# Shaping a minibinder for ribosomal protein L14

The target is ribosomal protein L14 from Vermamoeba vermiformis, a component of the large ribosomal subunit. The sequence used here may cover just one domain.

Target sequence: MLQHESRVTIVDNSGAKKVMVIQKLGGSNKGLVRQGQVAVVVVKDSDLTRKKTHRSTIHRALVIRSKISLPRTNTFRIRFDETAAILVNKKNLPLGSRIRGPVLQELCEKFPFIGTLSQVII

The site combines strands and loops. Its nonpolar features include Phe76, Pro102 and a tail ending in Ile122, while Lys18, Arg65, Arg100, Asp81 and Glu82 supply charge. An 88-residue minibinder faces it mainly with strands.

Starting binder: MEEKLIKIVKKALGEKAKDVDKILFDFYEDDDIYKLAIAVKFKNGNIFYIEVKSDGDKIRISRGGDIKLSKEIKKELKEVFKELIKLQ

Predicted complex (target, then binder):
Amino acid sequence: MLQHESRVTIVDNSGAKKVMVIQKLGGSNKGLVRQGQVAVVVVKDSDLTRKKTHRSTIHRALVIRSKISLPRTNTFRIRFDETAAILVNKKNLPLGSRIRGPVLQELCEKFPFIGTLSQVII
Amino acid sequence: MEEKLIKIVKKALGEKAKDVDKILFDFYEDDDIYKLAIAVKFKNGNIFYIEVKSDGDKIRISRGGDIKLSKEIKKELKEVFKELIKLQ
Repeated sequence: MLQHESRVTIVDNSGAKKVMVIQKLGGSNKGLVRQGQVAVVVVKDSDLTRKKTHRSTIHRALVIRSKISLPRTNTFRIRFDETAAILVNKKNLPLGSRIRGPVLQELCEKFPFIGTLSQVII
Repeated sequence: MEEKLIKIVKKALGEKAKDVDKILFDFYEDDDIYKLAIAVKFKNGNIFYIEVKSDGDKIRISRGGDIKLSKEIKKELKEVFKELIKLQ
């Protein structure tokens, strides 16, 4: 495993803390995952009390923040210093009930449930 | 703690505080870094965004939007941020 070093922080309350991307779904397998992309991931760090999301389990993750700078409104540009994702099932529904940190309004439009799980929508 | 943050943000906004629709905040940890996200939504739909984060022993503040933060406001935000970390 020579080139799969992308660690992604899980920012929901599903039990997983860190995952590694195995495969991107619905697109190129090249490069970093982008906001709005779903990827197959393996859990690398987790809450010890949640068995479904413990280390080495395989899940789908929806990326909600990325390091790629995205222009937004005329009032500011935003770029995140970490790639963050949440776990989803095969129907792209969330495994957790809470997303920590800000989410972009554009992502909430694509996946309406994100707005209901987030406290800060920008 | 929420009340302290609202007072600090309104002080930073000055006259623009009357145009605020809502203030949202979230304190969280992301990749072993504590962060405080604050979004000020104005009645006209504009957003002013503040992020306070830990960086080792330092606390860094970044902003999105046209409102500048004075040294006093930055100091107050850092103090509230330190208090939030202690409550963890």

Nothing here has been measured in a lab: all structures are computed, and each effect is called from how a prediction model rates the interface. Each variant is built on the best design so far, the incumbent, and compared with it. Substitutions always refer to the binder.

## The loop between the first two strands and its flanks

What do D30P and K35Y do together?

Prediction: The variant is a far poorer predicted binder and is set aside. In the incumbent, Asp30 on the first strand forms a salt bridge with target Arg65, and Lys35 on the second grazes target Glu82. Proline removes a charge and constrains the backbone, while tyrosine replaces a flexible cation with a ring. The variant has no reliable pose, and either change could be responsible.

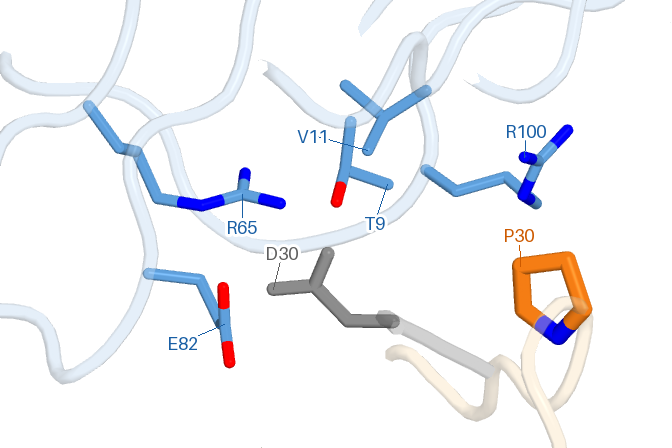
D30P overlaid on the earlier pose near target Arg65, Glu82 and Arg100, with the old side chain gray, the new one orange and target residues blue. The close-ups each come from a single predicted structure, whose polar contacts are dashed; a bond that most other predictions lack is treated as absent in the text.

How does K35R fare?

Prediction: Predicted affinity falls, and Lys35 stays. Arginine keeps the positive charge that should suit target Glu82, yet the model cannot place this variant confidently. The lysine's marginal contact does not explain the decline.

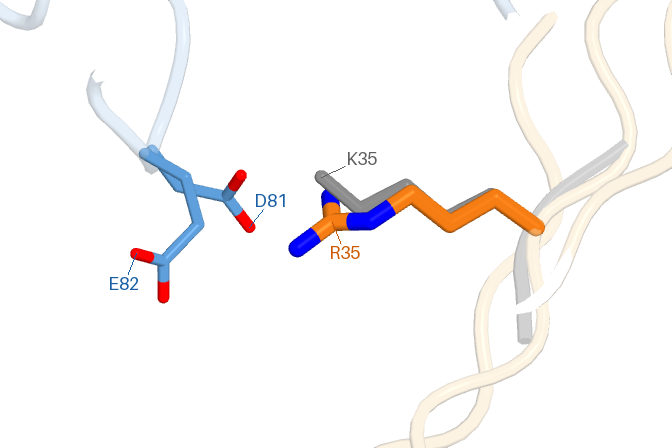
K35R overlaid on the earlier pose, with target Asp81 and Glu82.

What about D31E?

Prediction: It is strongly disfavored by the calculation and is dropped. Asp31, in the binder's loop, rests against target Lys18 and forms a salt bridge with it. Glutamate carries the same charge one carbon farther out, and the docking becomes uncertain. Reach may matter here as well as charge.

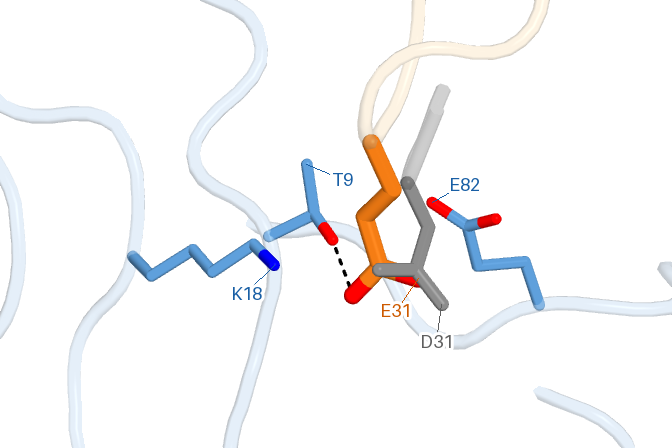
D31E with target Thr9, Lys18 and Glu82.

## The strands facing Pro102 and the target's tail

What follows from pairing F25Y with Y28W?

Prediction: The pair is predicted to strengthen binding, and both substitutions enter the incumbent. Both lie on the first strand. Tyr25, like the phenylalanine before it, only brushes target Gln119 and Val120. Trp28 takes over the tyrosine's packing against target Arg100, Gly101 and Pro102. A broader ring plausibly covers this glycine and proline surface better, but neither change is tested alone.

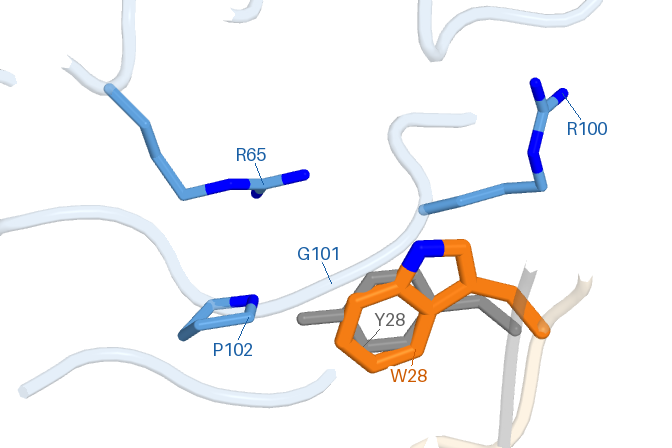
Y28W with target Arg65, Arg100, Gly101 and Pro102.

What is the effect of D26K?

Prediction: Predicted affinity drops sharply, so Asp26 remains. This first-strand aspartate forms a salt bridge with target Arg98, hydrogen-bonds to the backbone of Gly101 and lies against Gln119. With lysine, no dependable pose emerges. A cation would probably repel the arginine, and its side chain cannot accept a hydrogen bond.

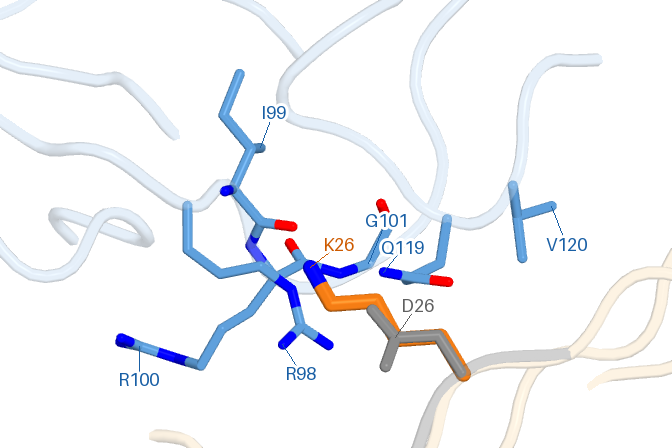
D26K overlaid on the earlier pose, with target Arg98, Gly101 and Gln119.

How does the binder respond to A39P?

Prediction: The substitution is expected to hurt badly and is not kept. Ala39 makes only glancing contact with target Val120 and Ile122, but it sits in the second strand. Proline lacks the backbone NH used in strand pairing, so the loss of a clear pose may reflect a disturbed binder sheet.

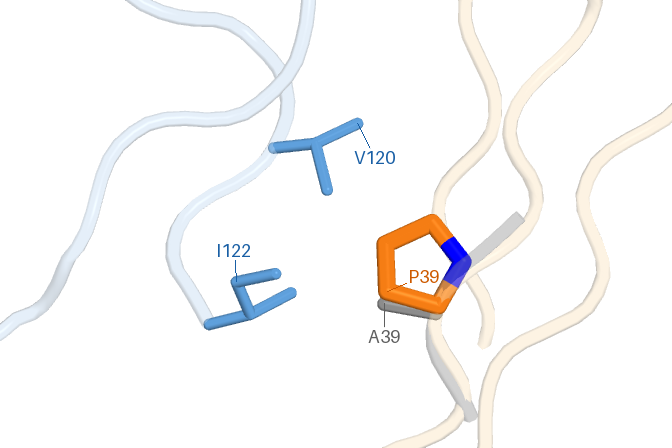
A39P overlaid on the earlier pose, with target Val120 and Ile122.

What happens with D26H and D66G?

Prediction: The calculation heavily disfavors this variant, and the incumbent stands. Histidine removes the carboxylate that meets target Arg98 and Gly101. Glycine adds flexibility to a binder loop where Asp66 just touches target Thr75. The binding mode is unresolved. Together with D26K, this fits a need for aspartate at 26, though D66G may contribute.

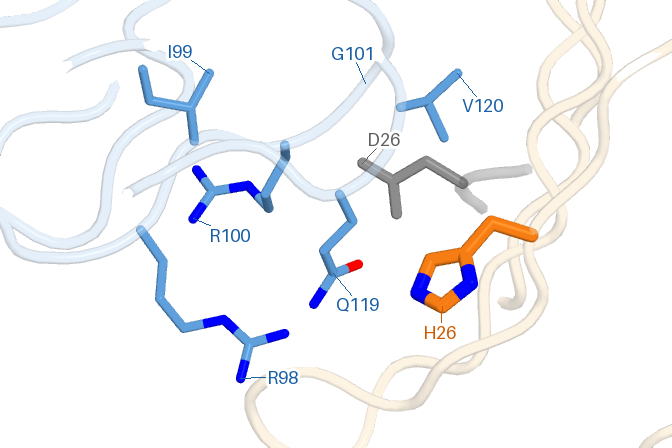
D26H with target Arg98, Gly101 and Gln119.

Where do W28D and Y49I lead?

Prediction: They give a much poorer predicted binder, and neither is retained. Trp28 covers target Arg100 through Pro102, while Tyr49 on the third strand lies against target Pro102 and Ile122. The variant loses both rings and has no trustworthy placement. The smaller side chains probably leave Pro102 poorly covered, although their effects cannot be separated.

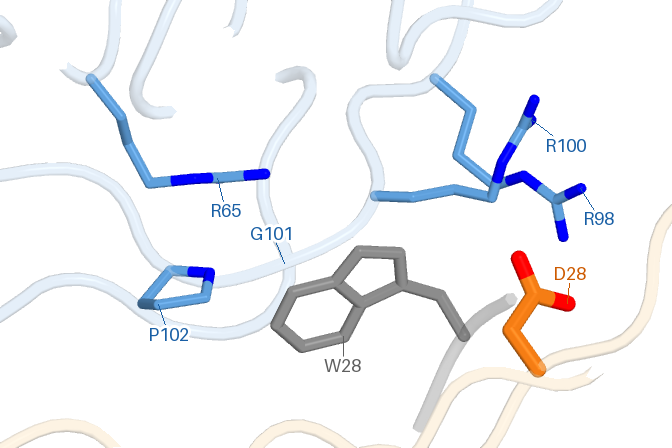
W28D with target Arg100, Gly101 and Pro102.

## Polar contacts around the central patch

What do K41L and E51A bring?

Prediction: Together they are predicted to weaken binding greatly, and both are discarded. Lys41, on the second strand, hydrogen-bonds to the backbone of target Ile121, which a leucine side chain cannot do. Glu51, on the third, sits near the like charge of target Asp81. Alanine should relieve that repulsion, yet the model settles on no firm pose. Either substitution could be the cause.

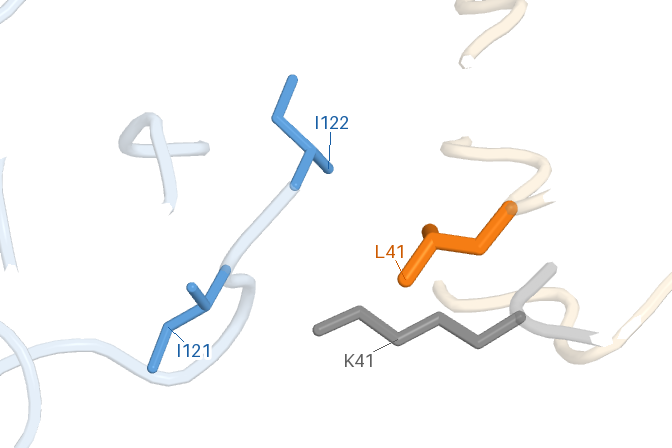
K41L with target Ile121 and Ile122.

How about D31R with A37G?

Prediction: Predicted affinity falls steeply, leaving the incumbent in place. Binder Asp31 pairs with target Lys18, despite lying near target Asp45, and arginine would put a positive charge against that lysine. Glycine removes the methyl group that Ala37 presses against target Pro102 and may loosen the second strand. Either could account for the uncertain docking.

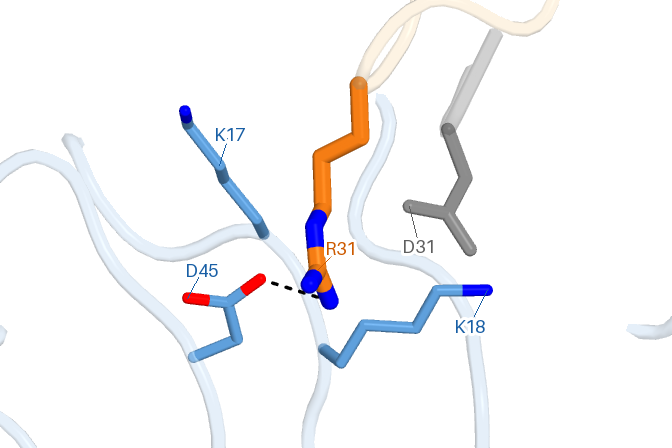
D31R with target Lys17, Lys18 and Asp45.

What does E51N do by itself?

Prediction: It is expected to hurt considerably, so Glu51 stays. Asparagine removes the negative charge near target Asp81, which looks helpful on paper, but the complex is no longer modelled with confidence. The contacts offer no explanation, and neutralizing this position is evidently not enough.

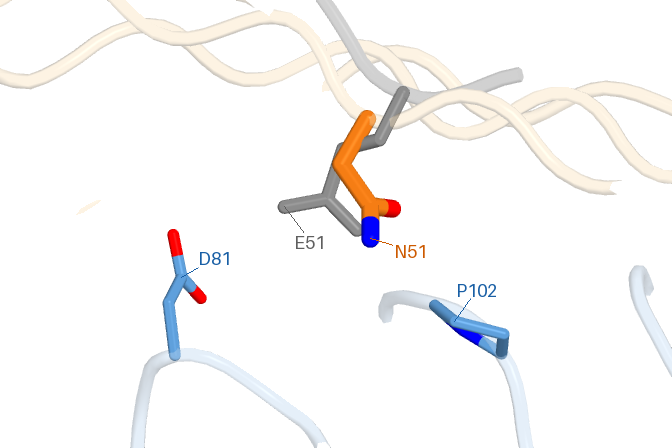
E51N with target Asp81 and Pro102.

How does K35R fare with Tyr25 and Trp28 present?

Prediction: This time it is favored by the calculation and joins the incumbent. Binder Lys35 now forms salt bridges with target Asp81 and Glu82, and Arg35 keeps them. Its broad guanidinium group may suit neighboring carboxylates once the position is fully engaged. The earlier result went the other way, so the benefit appears to depend on the surrounding design.

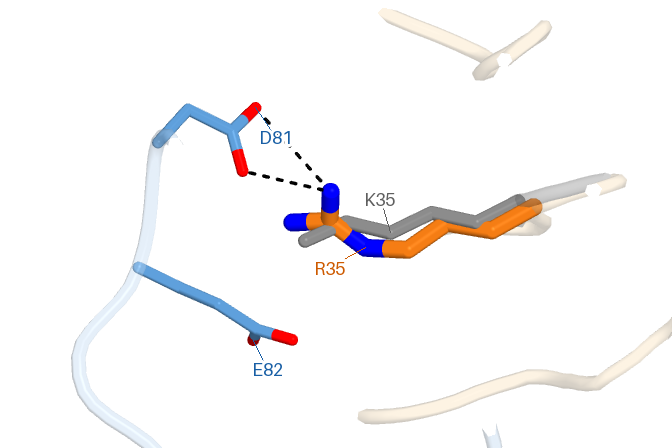
K35R with target Asp81 and Glu82.

## The first and third strands and the loop near Phe76

What comes of L24T?

Prediction: The variant is a better predicted binder and becomes the incumbent. Thr24 sits against target Val120, as the leucine did. Threonine's branched side chain suits strands, which may help, but the contacts show no obvious gain. Binder Lys41 even loses its hydrogen bond to target Ile121, suggesting that bond is dispensable.

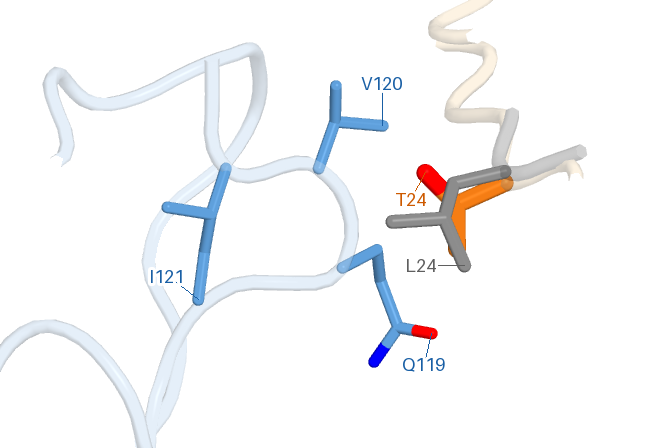
L24T with target Gln119, Val120 and Ile121.

What is the result of W28Y with K53R?

Prediction: Binding is predicted to weaken sharply, and neither change is adopted. Tyrosine shrinks the ring over target Arg100 through Pro102. Arginine enlarges third-strand Lys53, which forms a salt bridge with target Asp81. No convincing pose remains. The starting design docks with Tyr28, so the smaller ring may not be the whole story.

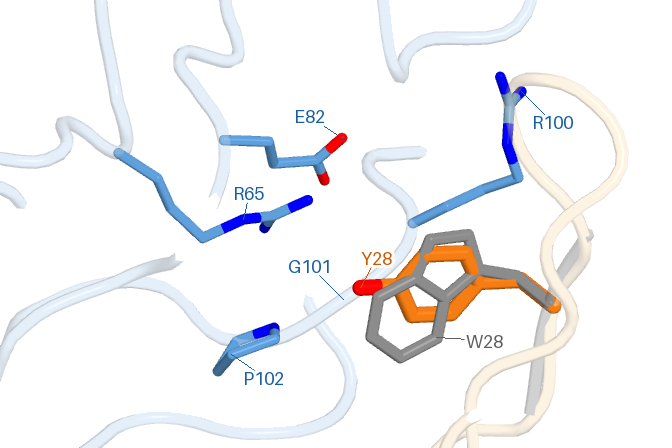
W28Y overlaid on the earlier pose, with target Arg100, Gly101 and Pro102.

What do E51P and R60K do as a pair?

Prediction: Predicted affinity rises, and both are carried forward. Pro51 removes the like charge near target Asp81 and makes no persistent target contact. Position 60, on the fourth strand, has none before or after.

The new contacts appear elsewhere: binder Tyr49 packs against target Ile78, binder Arg63 meets target Phe76, and binder Asp66 hydrogen-bonds to target Thr73. Given the E51N result, a subtle reshaping of the sheet seems likelier than charge relief alone, but neither substitution can take sole credit.

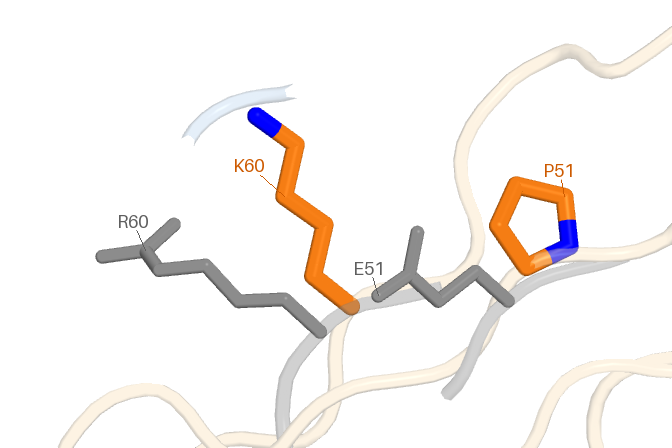
E51P and R60K, with no target residue close enough to be drawn.

What changes with R63H?

Prediction: The substitution is disfavored by the calculation, and Arg63 stays. From its binder loop, the arginine hydrogen-bonds to the backbone of target Thr75 and lies against Phe76. The shorter histidine holds no lasting contact, and binder Asp66 also loses its hydrogen bonds to target Thr73 and Thr75. Arginine's reach probably helps seat the whole loop.

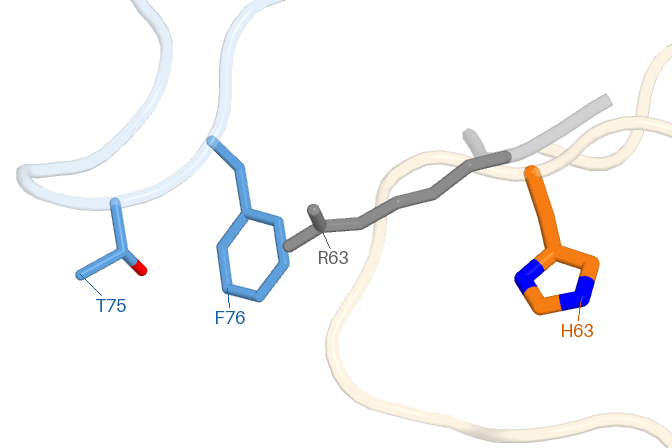
R63H with target Thr75 and Phe76.

## The whole interface

The best design carries L24T, F25Y, Y28W, K35R, E51P and R60K. It is a far better predicted binder than the starting design, with a confidently modelled interface.

Final binder: MEEKLIKIVKKALGEKAKDVDKITYDFWEDDDIYRLAIAVKFKNGNIFYIPVKSDGDKIKISRGGDIKLSKEIKKELKEVFKELIKLQ

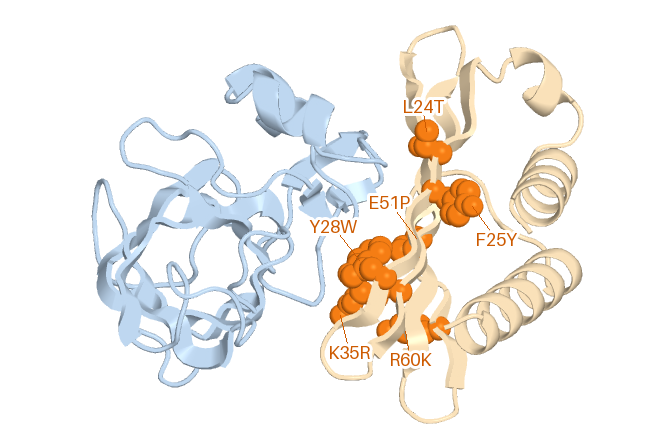
The final complex, with the target pale blue, the binder pale orange and side chains that differ from the start as orange spheres.

The predictions favor nonpolar cover around target Pro102, supplied by large aromatics at binder positions 28 and 49 and a small alanine at 37. Binder Tyr49 also reaches target Ile78 and, alongside binder Ile47, meets target Ile122.

Around that patch, they favor well-placed polar side chains. Binder Asp26 bonds to the backbone of target Gly101, while Asp30 and Asp31 pair with target Arg100 and Lys18, respectively. Binder Arg35 meets target Asp81 and Glu82, with Lys53 also engaging Asp81. The binder's long Arg63 and short Asp66 hold the target loop from Thr73 to Phe76.

The calculations argue against a positive charge at binder position 26, a longer side chain at 31, proline at 39, histidine at 63 and removing both central aromatics. Other changes resist simple rules: proline at 51 is favored alongside R60K although asparagine there is disfavored, and arginine at 35 is expected to help only in the design where that position already engages the target's acidic pair.